# Mutating a minibinder against Blautia arginase

Our target is arginase from Blautia.

Target sequence: MWDKTVIMNFSGIYPQEPFFQAQQGRWLDMTGMEGVNCYCTPEAEEAIQKQIKEMPLFGIHFLDSGNYHYLSKLWLKKIEEPFDLLVFDNHTDMQEAAFFGLLSCGSWVREVLDTNPELSKVCVTGPSKAAFSECDAQNRGITAVTAEELSQKKEETLERFLAGSSSPLYLSIDMDLLSREAARTNWDQGEVLLPQLLKMIRLAFVHRRILGADICGENPQDTAEMPRGEDLEINSRTTAGLWGCLAEEMEKQEAYEKECRSLDEKFLSGKQEKIRLELALKRYFSCRTWEKDKVRKEYGSYLSLRIRPAGEWLIQQRENRKLAVLLEDFQLQGAVLESLLLKAEKYQNTEAQIFLLQKKKEQQGFKEEGWEF

Starting minibinder: MSREVYKIIMRLISLARKTKNPEVIEALKNAIYTVIKYSDGKVSKEELIKVLKDVIEKVKEAEEQ

Every structure and outcome here comes from a computer model, with nothing measured at the bench.

## Met10 to glutamine

We begin with glutamine in place of the binder's Met10, and the design scores above the start. Methionine rests against the target's Gln95, whereas glutamine hydrogen-bonds to it, plausibly a better match for a polar neighbour. This becomes the template, the best design so far, on which we build.

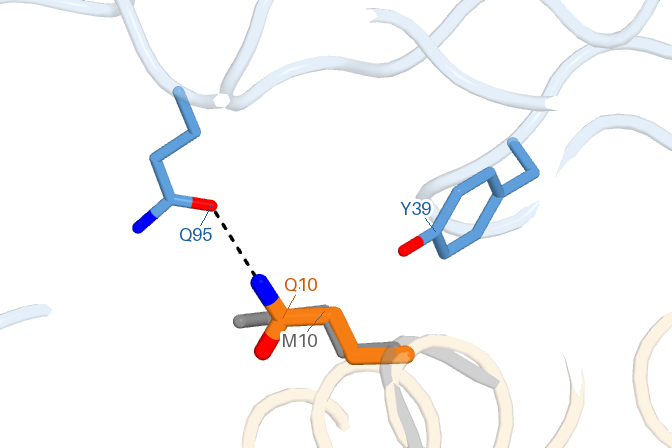
Glutamine (orange) in place of Met10 (gray), with target residues Tyr39 and Gln95 in blue. Here and below, any dashes link polar atoms that lie close in one sampled model; the text counts only contacts that most of the models share.

## Arg17 to methionine, Tyr33 to asparagine

Next, methionine in place of Arg17 and asparagine in place of Tyr33 are predicted to diminish binding sharply. Arg17 forms a salt bridge with target Glu96, and Tyr33 lies against target Thr41 and Leu102. Without them, the model cannot place the binder reliably. We can't apportion the blame, and keep neither mutation.

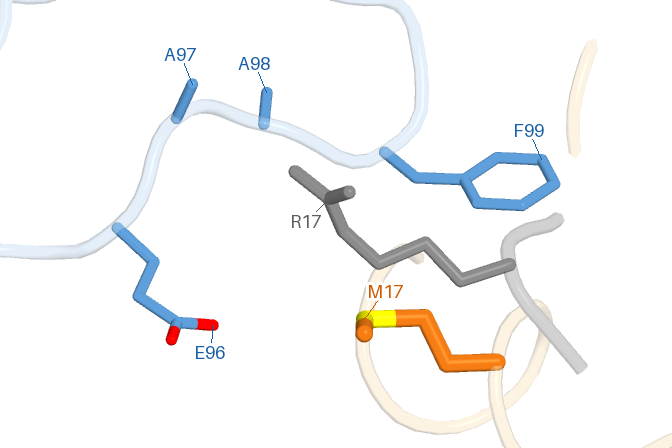
Methionine in place of Arg17, beside target residues Glu96 to Phe99.

## Lys60 to glutamate

With glutamate in place of Lys60, the design is more likely to bind, by the model, and becomes the template. Neither side chain, on helix 3, holds a target contact. Binder Arg17 and Tyr33 gain contacts, but any link is unclear.

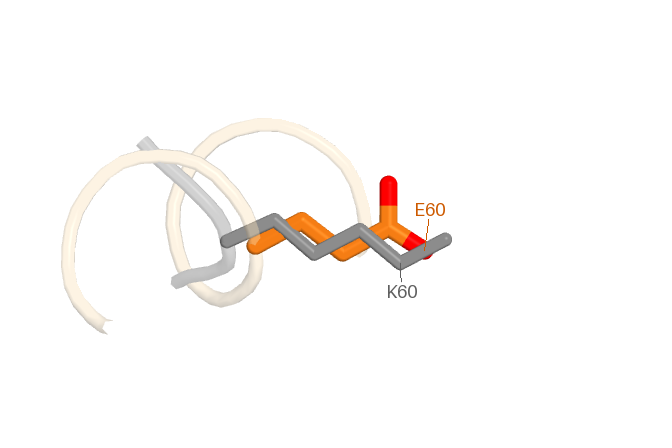
Glutamate in place of Lys60, with no target residue nearby.

## Ile13 to asparagine

Asparagine in place of Ile13 scores far below the template. From helix 1, isoleucine nestles against target Tyr39, Ala98 and Phe99. Asparagine hydrogen-bonds to the Phe99 backbone but loses Tyr39, apparently a poor trade on a hydrophobic patch.

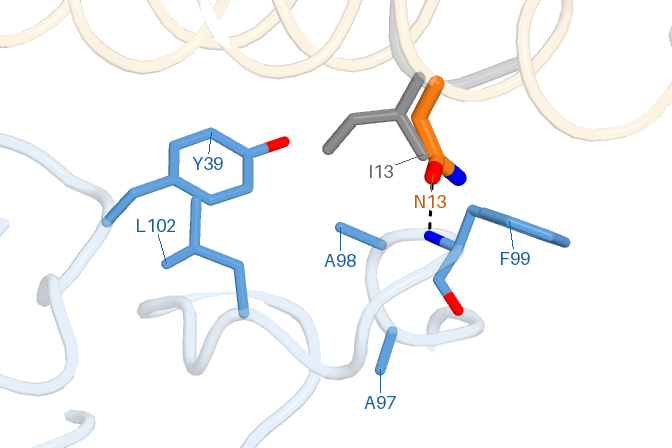
Asparagine in place of Ile13, near target Tyr39, Ala98 and Phe99.

## Met1 to asparagine, Ile13 to phenylalanine

This round pairs asparagine in place of Met1 with phenylalanine in place of Ile13, and is predicted to boost binding. Position 1 only grazes target Asp222 either way. Phenylalanine keeps isoleucine's partners and also reaches target Phe100 and Leu102. The larger ring is the likelier cause, though it isn't tested alone. Both mutations go forward.

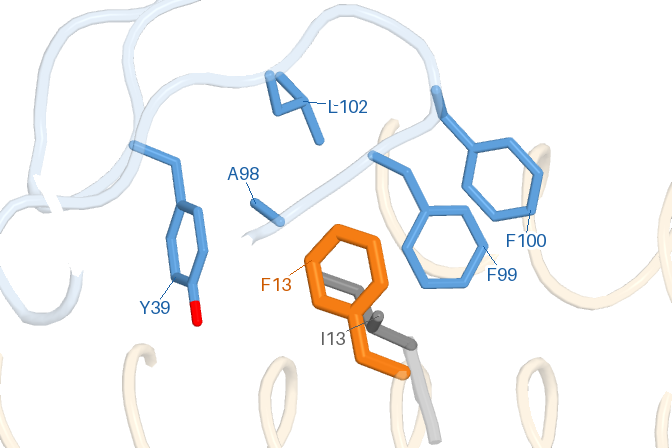
Phenylalanine in place of Ile13, among target Tyr39, Phe99, Phe100 and Leu102.

## Asn1 to tyrosine, Arg3 to glycine

Now take tyrosine in place of Asn1 and glycine in place of Arg3: the pair scores below the template. Neither newcomer engages the target steadily. Gone are arginine's salt bridge to target Asp188, its contact with Trp187, and several hydrogen bonds from binder Ser2. Glycine may also loosen the helix, but tyrosine could share the blame.

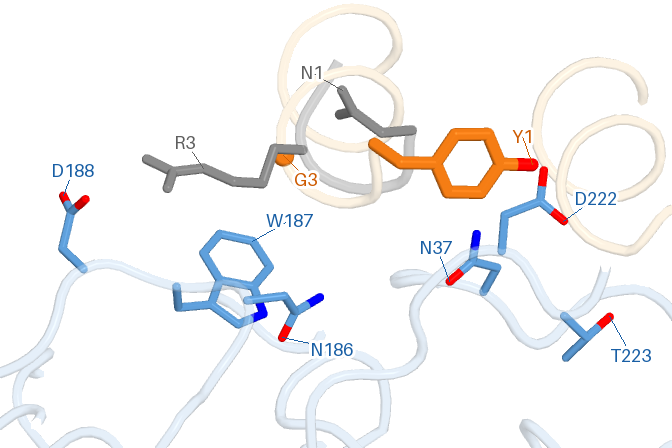
Glycine in place of Arg3 and tyrosine in place of Asn1, near target Trp187, Asp188 and Asp222.

## Ala16 to glutamate

Glutamate in place of Ala16 leaves the design much less likely to bind, by the model, so alanine stays. Both residues touch target Phe99 and Phe100, and a charge against those rings is probably costly. Binder Gln10 also shifts its hydrogen bond from target Gln95 to Tyr39.

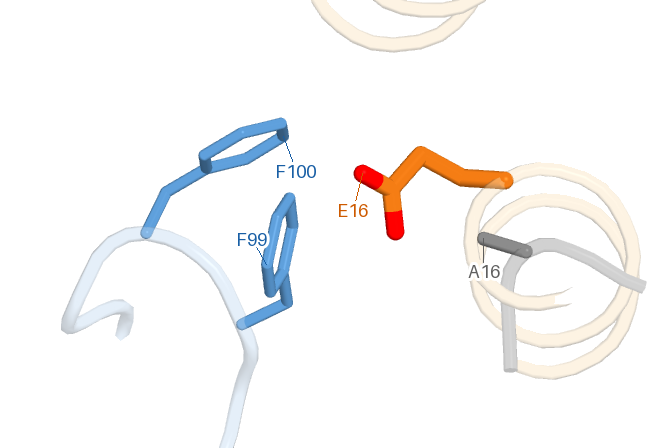
Glutamate in place of Ala16, beside target Phe99 and Phe100.

## Ile25 to leucine

On helix 2, leucine in place of Ile25 scores about level with the template, which we keep. Isoleucine sits against target Phe100 while leucine only brushes it, so snug packing here seems dispensable.

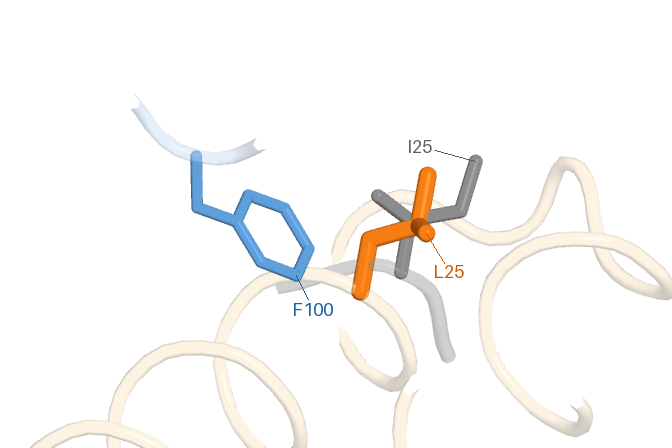
Leucine in place of Ile25, beside target Phe100.

## Lys29 to tryptophan, Asp40 to asparagine

Together, tryptophan in place of Lys29 and asparagine in place of Asp40 score far below the template. Lys29 lies along target Phe100, while Asp40 touches target Glu34 and hydrogen-bonds to the Gly35 backbone. The mutant has no trustworthy bound arrangement, so we can't tell which change matters.

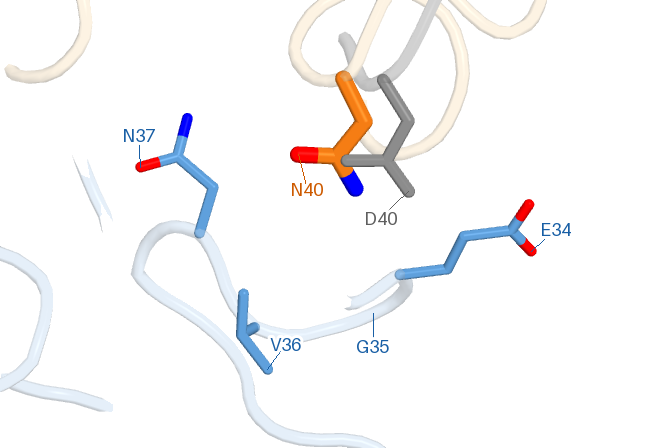
Asparagine in place of Asp40, near target residues Glu34 to Asn37.

## Ile9 to valine

Valine in place of Ile9 leaves predicted binding essentially unchanged. Though one carbon smaller, it still reaches target Tyr39 from helix 1, which may be all this position needs. The template keeps isoleucine.

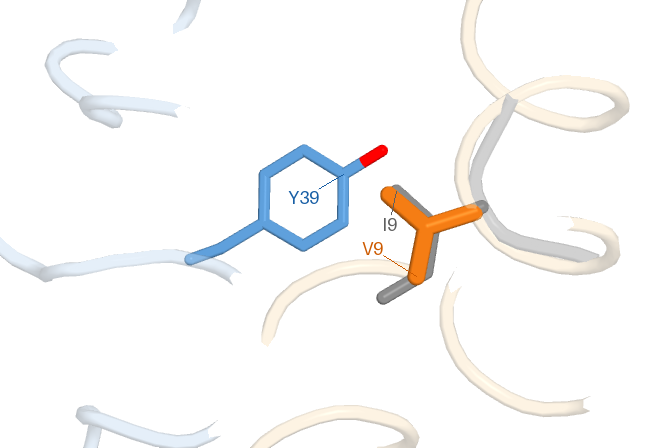
Valine in place of Ile9, beside target Tyr39.

## Asn1 to lysine, Lys7 to arginine

Lysine in place of Asn1, with arginine in place of Lys7, is predicted to boost binding, and both enter the template. Position 1 still just skims target Asp222, and position 7 has no lasting contact. Binder Arg17 swaps its salt bridge with target Glu96 for a hydrogen bond to that residue's backbone. None of this clearly explains the gain.

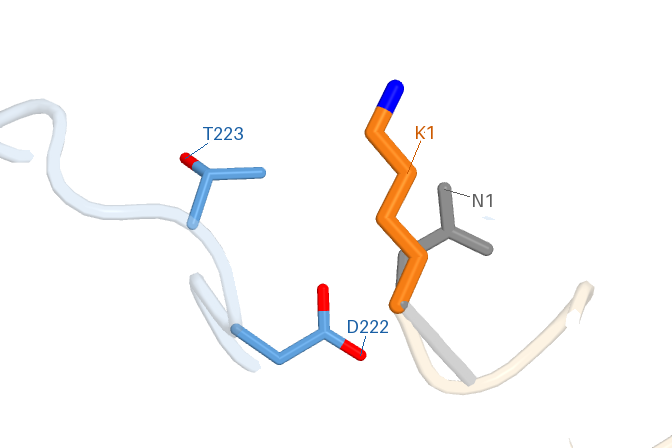
Lysine in place of Asn1, near target Asp222 and Thr223.

## Arg11 to tyrosine, Phe13 to asparagine

In this round, tyrosine in place of Arg11 and asparagine in place of Phe13 score far below the template. Position 11 has no stable target partner before or after. Position 13 loses its packing against target Tyr39, Phe99, Phe100 and Leu102, making it our main suspect.

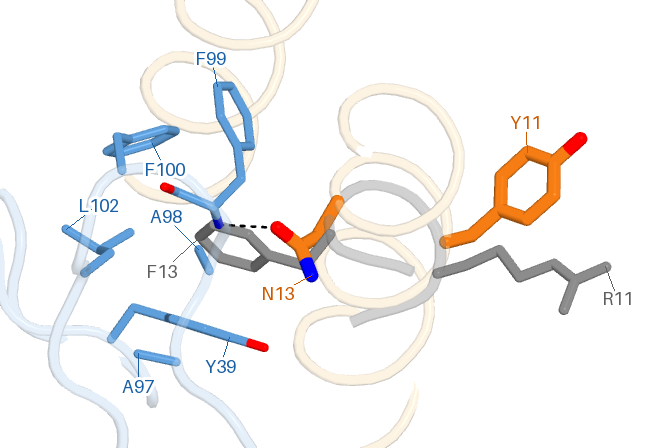
Asparagine in place of Phe13 and tyrosine in place of Arg11, with target Tyr39, Phe99 and Phe100.

## Phe13 to leucine

What about leucine in place of Phe13? It is predicted to diminish binding, so phenylalanine stays. Leucine retains most of the hydrophobic patch but misses target Leu102, suggesting that size and shape count too.

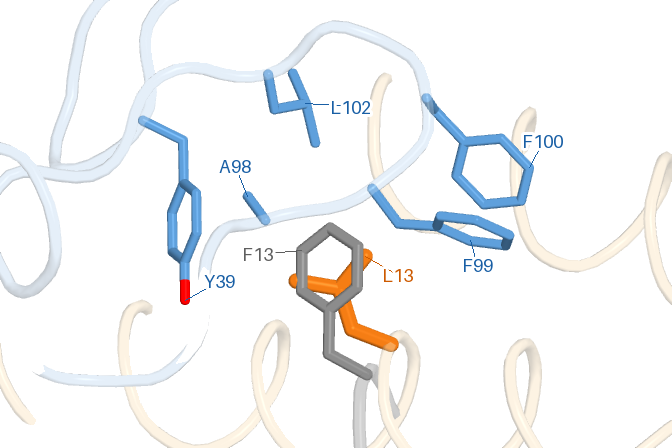
Leucine in place of Phe13, among target Tyr39, Phe99, Phe100 and Leu102.

## Ile25 to lysine

Put lysine in place of Ile25, and the design scores below the template. Lysine still touches target Phe100. Since leucine is tolerated with less contact, the trouble is probably the added charge.

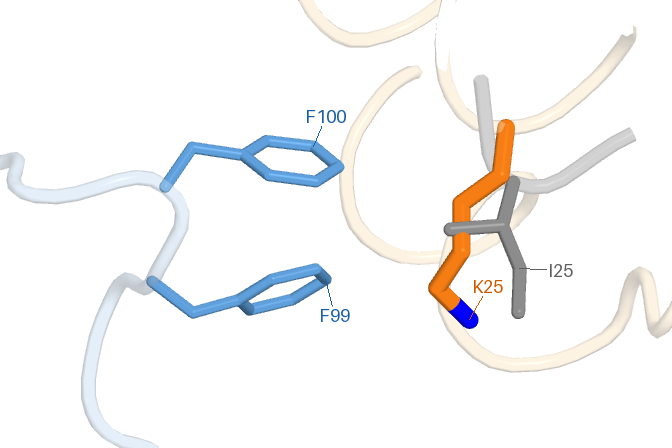
Lysine in place of Ile25, beside target Phe99 and Phe100.

## Phe13 to asparagine

On its own, asparagine in place of Phe13 is predicted to diminish binding greatly, and is dropped. Again, broad packing shrinks to a contact with target Ala98 and a hydrogen bond to the Phe99 backbone. So this mutation suffices for a large loss without tyrosine at binder position 11.

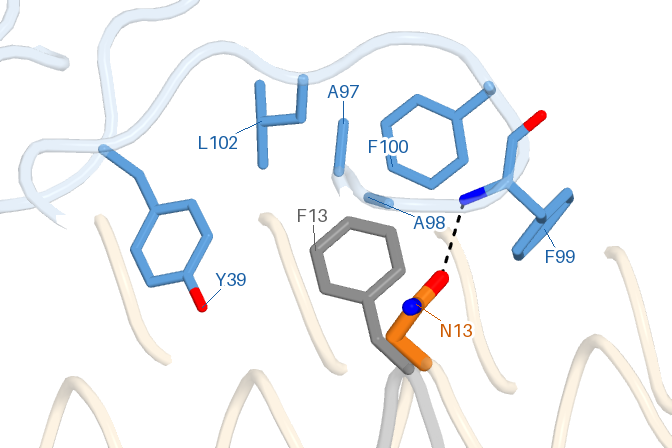
Asparagine in place of Phe13, near target Tyr39, Ala98, Phe99 and Phe100.

## Lys1, Arg7, Gln10, Phe13 and Glu60 together

Our best design carries these five mutations and scores far above the start, with a confidently predicted interface.

Final sequence: KSREVYRIIQRLFSLARKTKNPEVIEALKNAIYTVIKYSDGKVSKEELIKVLKDVIEKVEEAEEQ

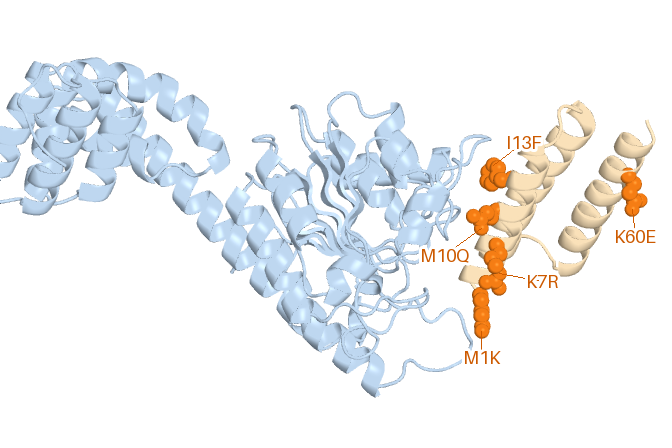
The final complex, with the target pale blue, the binder pale orange and the mutated side chains as orange spheres.

So what does this target want? Above all, the predictions favor hydrophobic cover for its Tyr39, Phe99, Phe100 and Leu102. At binder position 13, phenylalanine does best of the residues tried. Around it, they favor alanine at 16 and aliphatic side chains at 9 and 25. Binder Tyr6 and Ile32, never varied, add packing.

For polar contacts, they favor binder Gln10 facing target Gln95. They also favor keeping binder Arg3, Arg17, Lys29, Tyr33 and Asp40, though each is changed only as part of a pair. And they disfavor asparagine at 13, glutamate at 16 and lysine at 25, all polar or charged groups beside the target's phenylalanines.